A tryptophan sat at one end of the site on the target, an ImmA/IrrE family metallo-endopeptidase from Bacteroidota, among leucines and phenylalanines fringed by lysines and asparagines. A 78-residue helical minibinder met this surface mainly through its first and third helices.

Target sequence: MFLQPSDFFQQLQQLCLKAGVIVVYSPSLPSVPIHGATRWNNNIPLIQLTGRYKQNDIFWFTFFHEAGHILEHSKKYISLENISYKGEDERFEKEADNIAIEYTFSTKNEAKFLALDSFEDDVIESFAQKNKIHPAIIVGRLQYKRLISFKEKRHFFVPINLGE

Starting binder: SKEYEKDIKEYEELFEQQKELAKKSDKETKKYFKKFEKSFKKILRKVKDPKEKSEKLDKAFRKYRGLILKYAYHKLAN

Computed backbone of the complex, before any changes:
Amino acid sequence: MFLQPSDFFQQLQQLCLKAGVIVVYSPSLPSVPIHGATRWNNNIPLIQLTGRYKQNDIFWFTFFHEAGHILEHSKKYISLENISYKGEDERFEKEADNIAIEYTFSTKNEAKFLALDSFEDDVIESFAQKNKIHPAIIVGRLQYKRLISFKEKRHFFVPINLGE
Amino acid sequence: SKEYEKDIKEYEELFEQQKELAKKSDKETKKYFKKFEKSFKKILRKVKDPKEKSEKLDKAFRKYRGLILKYAYHKLAN
Repeated sequence: MFLQPSDFFQQLQQLCLKAGVIVVYSPSLPSVPIHGATRWNNNIPLIQLTGRYKQNDIFWFTFFHEAGHILEHSKKYISLENISYKGEDERFEKEADNIAIEYTFSTKNEAKFLALDSFEDDVIESFAQKNKIHPAIIVGRLQYKRLISFKEKRHFFVPINLGE
Repeated sequence: SKEYEKDIKEYEELFEQQKELAKKSDKETKKYFKKFEKSFKKILRKVKDPKEKSEKLDKAFRKYRGLILKYAYHKLAN
């Protein structure tokens, strides 16, 4: 069973800081469906996580979506204007989604998993362990692609505690 | 031109900060930093145009950041 360490978020912050990336958690107001944001202070990027992540697959996807804005584009191109301007931001948001997909559960690994032709719990758990993917992320991908319903396999989801 | 020279100076300051952090880091992080350090120093030495230098330093930082963030995921998601 994959359980979060008690200081998980602090460890994430420390590792990101070693790459010069600041990570903060600022939970959004109730009824505001905001996942996260990316900001720049000069040449120092900041990832702001704003959601309540009751499912760890959503947490990692959100984290790498925001990281995608840092990793694929020049800092001078990624501005708050581009992030907040939905009509022109669609291409950059799609590129950030692609980064999140590849960093969490790559299309190559997805194809390998689907080739096993089974969605049984032990198959999911074995594949997850072998490939160092949290099993919740596999389940979340299957639900997103409608290969199983959103009600199935939910026992794999674990909330992420970002601290107090 | 002064805008890019300010960027270059900021990148040099950030690099020294990252170097100190890498000294206190695990073996894998030190390995990634060493590759980044080689690229960073080569750009400083060989690229003369301030705009091109700033852009290449930014790209070197982005590559290093990607390696560390992927490493963080693999370390913490298990």

All structures and binding outcomes here were computer predictions, and none was measured. Each variant was made from the best design so far, called the parent, and compared with it.

## Variant 1: K75Q

Binder K75, in helix 3, only grazed target L15. Glutamine was predicted to be tolerated, and the parent was kept. The new side chain made the same marginal contact, suggesting that this position contributed little.

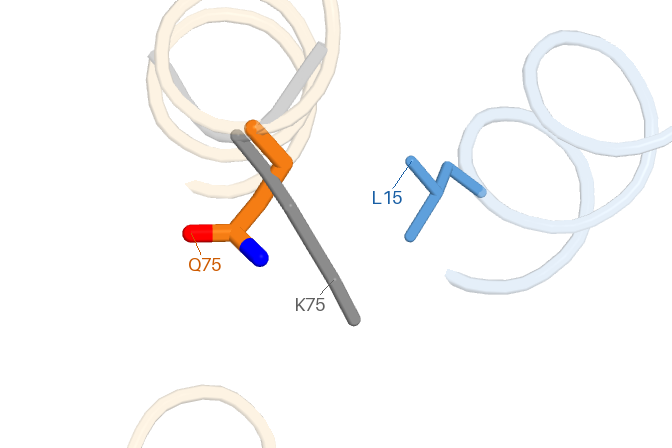
K75Q beside target L15, with the old side chain in gray, the new one in orange and the target in blue. Here and below, any dashes link polar atoms that lie close in one sampled model; a bond that most other predictions lack is treated as absent in the text.

## Variant 2: L76A

Near the end of helix 3, binder L76 nestled among target F8, Q11, L12, L15 and W60. Shortening it to alanine was predicted to be damaging, and the change was dropped. Alanine reached only target L12, probably leaving a largely hydrophobic hollow underfilled.

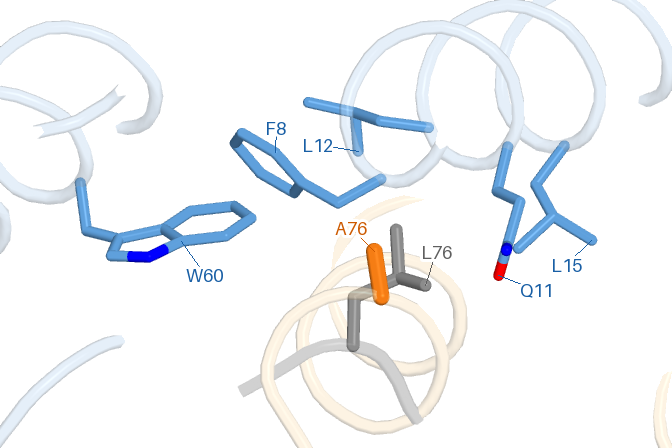
L76A among target F8, Q11, L12, L15 and W60.

## Variant 3: A77V

Binder A77, just beyond helix 3, rested against target W60. The change was predicted to be tolerated, leaving the parent in place. Valine kept W60 and added target F2, I133 and H134, so touching more residues did not by itself bring a gain.

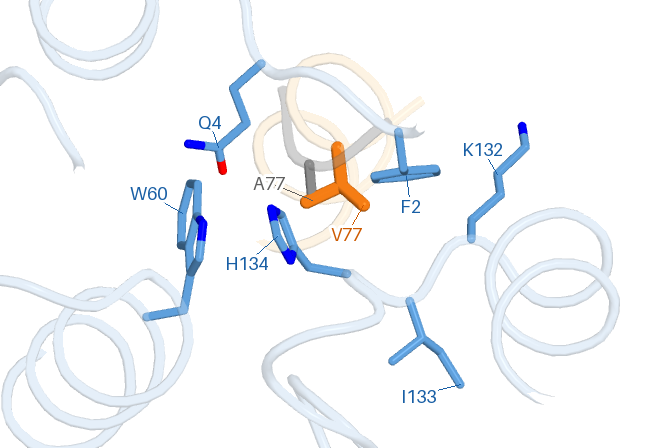
A77V with target F2, W60, I133 and H134.

## Variant 4: Y11F

In helix 1, binder Y11 lay against target N43 and hydrogen-bonded to it. Removing the hydroxyl was predicted to make little difference, and tyrosine stayed. Phenylalanine preserved the packing without the bond, which therefore seemed dispensable.

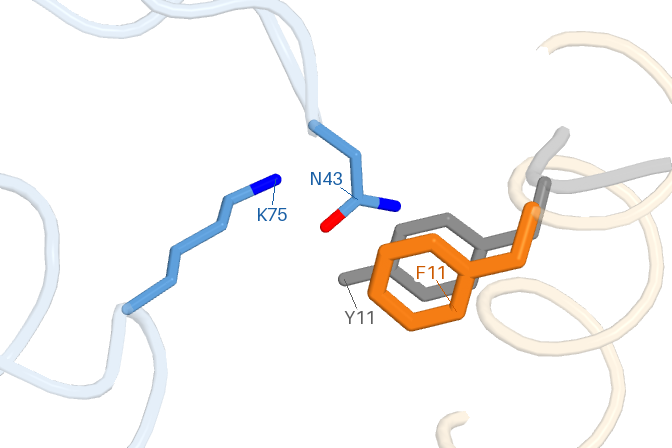
Y11F near target N43 and K75.

## Variant 5: L21E and L69F

Binder L21, in helix 1, touched target L17, while binder L69, in helix 3, touched target C16 and L71. Together the changes were predicted to be advantageous, and this variant became the parent.

Binder E21 only brushed target K18, whereas F69 spread across target C16, V21, F63, F64, A67 and L71. Binder S25 also gained a hydrogen bond to target K18, and binder T29 settled against that lysine. Fuller hydrophobic packing or the adjustments around the lysine could have helped, but the pair did not separate these effects.

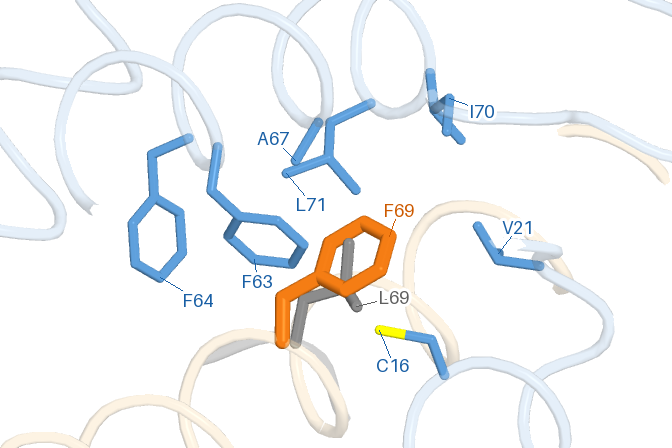
L69F among target C16, V21, F63, F64, A67 and L71.

## Variant 6: Q18L

Binder Q18, in helix 1, contacted target A19 and hydrogen-bonded to the backbone of A19 and G20. Leucine was predicted to be advantageous and was carried forward. It lost both bonds but still leaned on target A19, while binder R65 picked up the backbone of target G20 and binder I68 reached target L15. A nonpolar side chain may have suited the alanine better, with the arginine covering part of the lost hydrogen bonding.

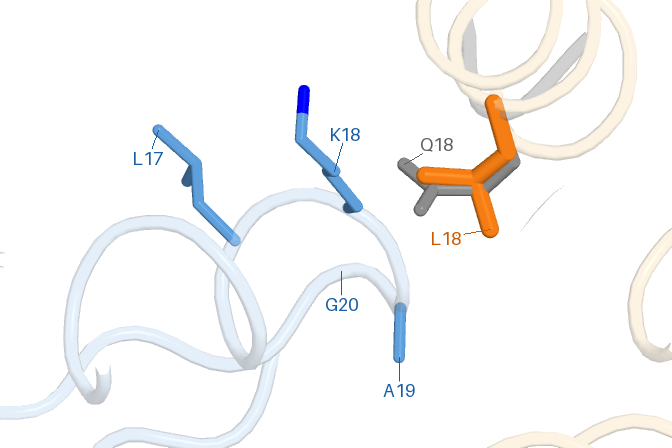
Q18L beside target L17, K18, A19 and G20.

## Variant 7: Y73M

From helix 3, binder Y73 pressed against target W60, F64, T104 and I137 and hydrogen-bonded to the T104 backbone. Methionine was predicted to be severely damaging and was discarded. The binder shifted on the target, leaving M73 against target F63, F64 and Y103 and breaking distant contacts, including binder L18 with target A19. The tyrosine's rigid ring and hydroxyl probably held the binder in register, which a flexible thioether could not do.

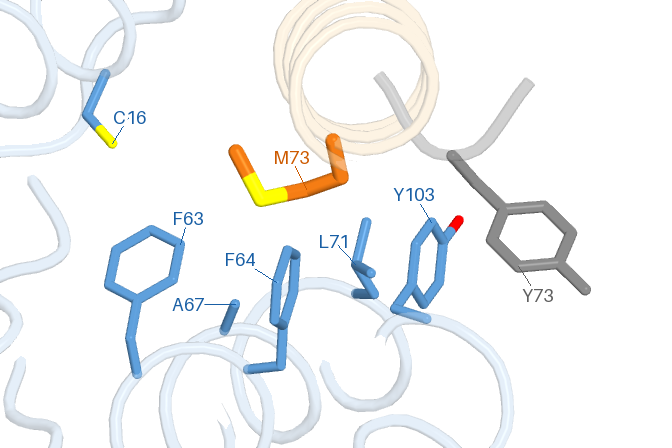
Y73M near target F63, F64 and Y103, with the old binder laid onto the new pose.

## Variant 8: Y4F

Early in helix 1, binder Y4 made glancing contact with target K76. The prediction was that phenylalanine would be tolerated, and the parent stood. The new ring had no lasting target contact, consistent with a peripheral position.

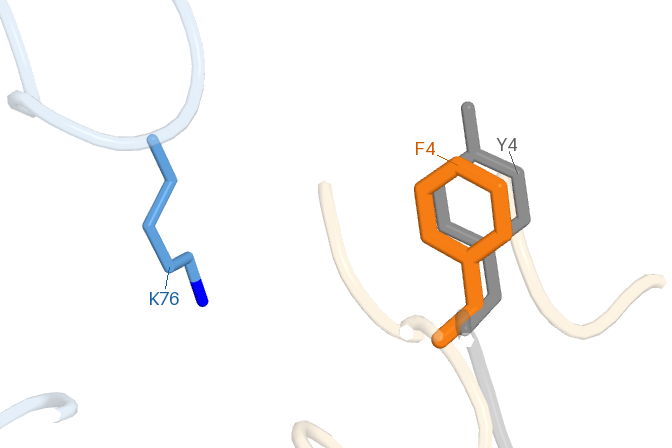
Y4F near target K76.

## Variant 9: E21K

In the current parent, binder E21 formed a salt bridge from helix 1 to target K18. Reversing the charge was predicted to be tolerated, though glutamate was retained. Lysine still lay against target K18, but the bridge and the hydrogen bond from binder S25 were gone. Competition from water may have made those interactions worth little.

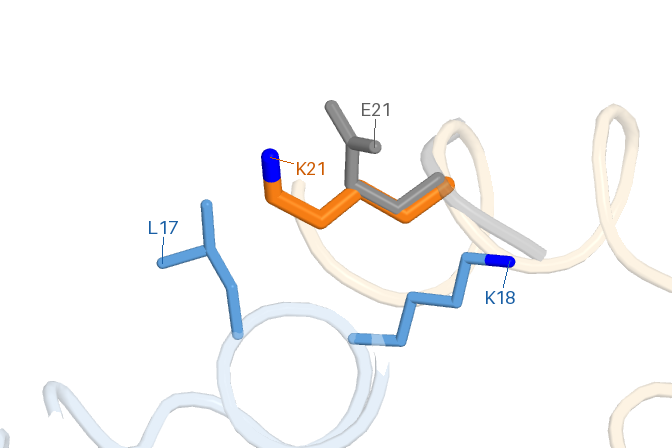
E21K beside target L17 and K18.

## Variant 10: T29E

Binder T29, in helix 2, also touched target K18. Glutamate left predicted binding about level and was not adopted. It formed a salt bridge with K18 and reached target L15, while binder S25 lost its hold on the lysine. One polar partner may simply have replaced another.

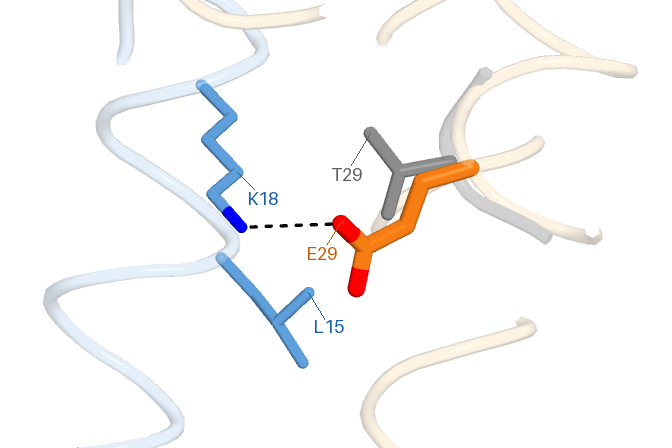
T29E with target L15 and K18.

## Variant 11: F69Y

Binder F69 occupied the pocket lined by target C16, V21, F63, F64, A67 and L71. Adding a hydroxyl was predicted to be damaging, so phenylalanine remained. Tyrosine touched the same residues, and the contacts alone did not explain the loss. A likely cost was burying a polar group without a hydrogen-bond partner.

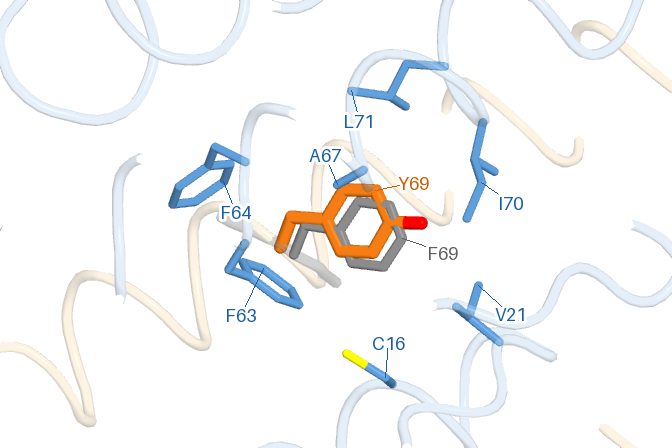
F69Y among target C16, V21, F63, F64, A67 and L71.

## Variant 12: L76F

In this parent, binder L76 contacted target Q11, L12 and W60. A ring here was predicted to be tolerated, without displacing the parent. Phenylalanine kept those neighbors and added target F8, although binder A72 lost target L15. Taken with the alanine result, this suggested that the hollow needed hydrophobic bulk and that leucine supplied enough.

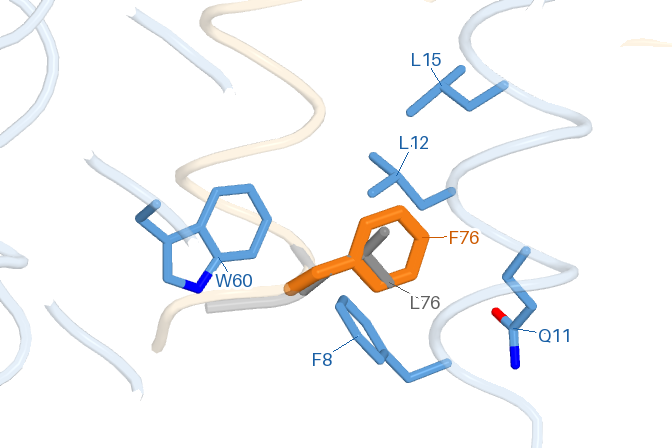
L76F among target F8, Q11, L12, L15 and W60.

## Variant 13: F69L

This change restored the starting residue where binder F69 filled the pocket around target C16, F63 and F64. The reversal was predicted to be tolerated, and the parent kept phenylalanine. Leucine touched only target C16 and F63, while binder L76 gained target F8 and L15, perhaps in compensation. Either nonpolar residue apparently served in this background, so the gain in variant 5 could not be assigned to the ring alone.

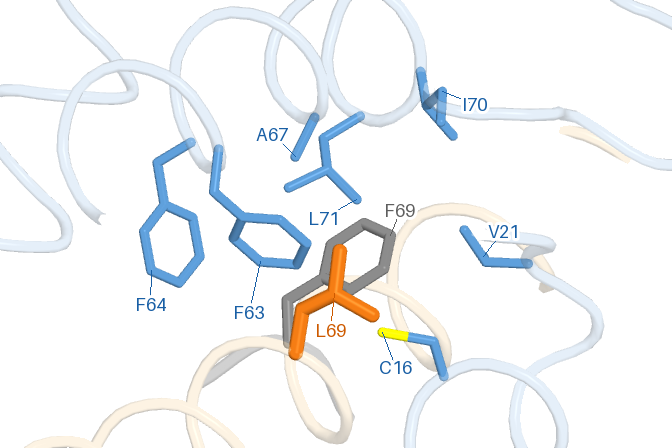
F69L among target C16, V21, F63, F64, A67 and L71.

## Variant 14: A77M

In the binder's tail, A77 still touched only target W60. Methionine was predicted to be advantageous and entered the parent. It traded W60 for target K132, I133 and H134, and binder Y73 gained both packing and a backbone hydrogen bond with H134. Since valine had brought no gain, the longer, more flexible chain probably fitted this target loop better and may have helped seat the tyrosine.

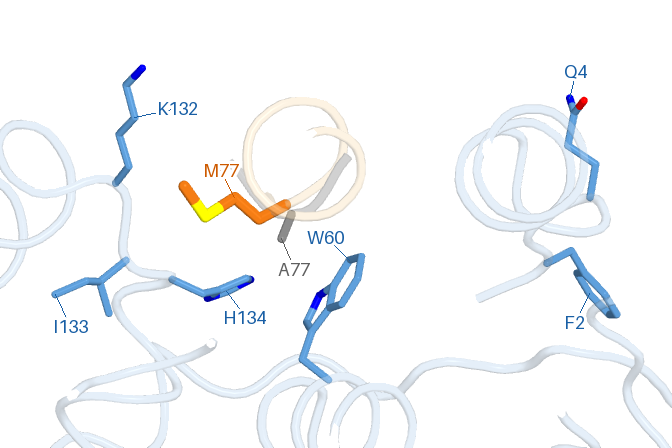
A77M with target W60, K132, I133 and H134.

## Variant 15: D7K

Binder D7, in helix 1, formed salt bridges with target K75 and K76. Lysine was predicted to be tolerated but was not carried forward. It lost the bridges and placed a like charge near target K75. The contacts did not explain the absence of a penalty, though solvent may have screened these flexible side chains.

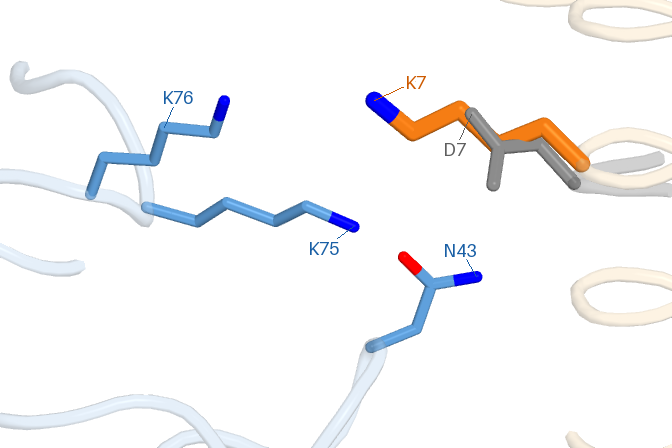
D7K near target N43, K75 and K76.

## The resulting design

Variant 14 was the best overall, carrying Q18L, L21E, L69F and A77M. Its predicted binding was far better than that of the starting design, and its interface was modelled with confidence.

Final binder: SKEYEKDIKEYEELFEQLKEEAKKSDKETKKYFKKFEKSFKKILRKVKDPKEKSEKLDKAFRKYRGLIFKYAYHKLMN

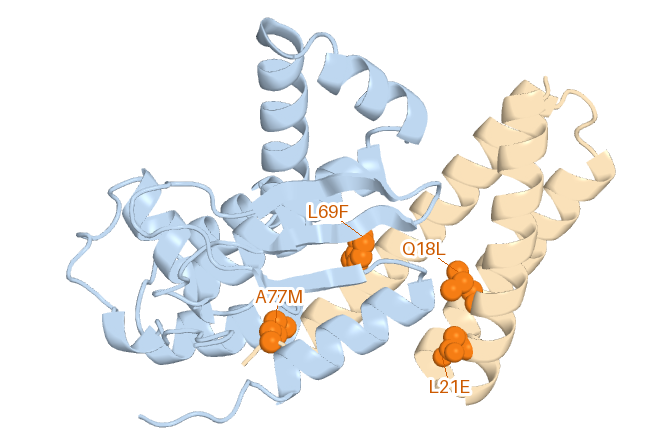
The final complex, with the target in pale blue, the binder in pale orange and the side chains that differ from the start as orange spheres.

The predictions favored an interface carried by the binder's third helix and tail. Position 73 was best served by tyrosine, with its ring against target W60 and F64 and hydrogen bonds to the target backbone. Positions 69 and 76 called for sizeable nonpolar side chains, either leucine or phenylalanine. Methionine was preferred at 77, along the target loop from K132 to H134, and leucine at 18 in helix 1, against target A19.

The changes to avoid were methionine at binder position 73, alanine at 76 and a hydroxyl on the ring at 69. Making or breaking salt bridges to the target's outlying lysines did little for predicted binding.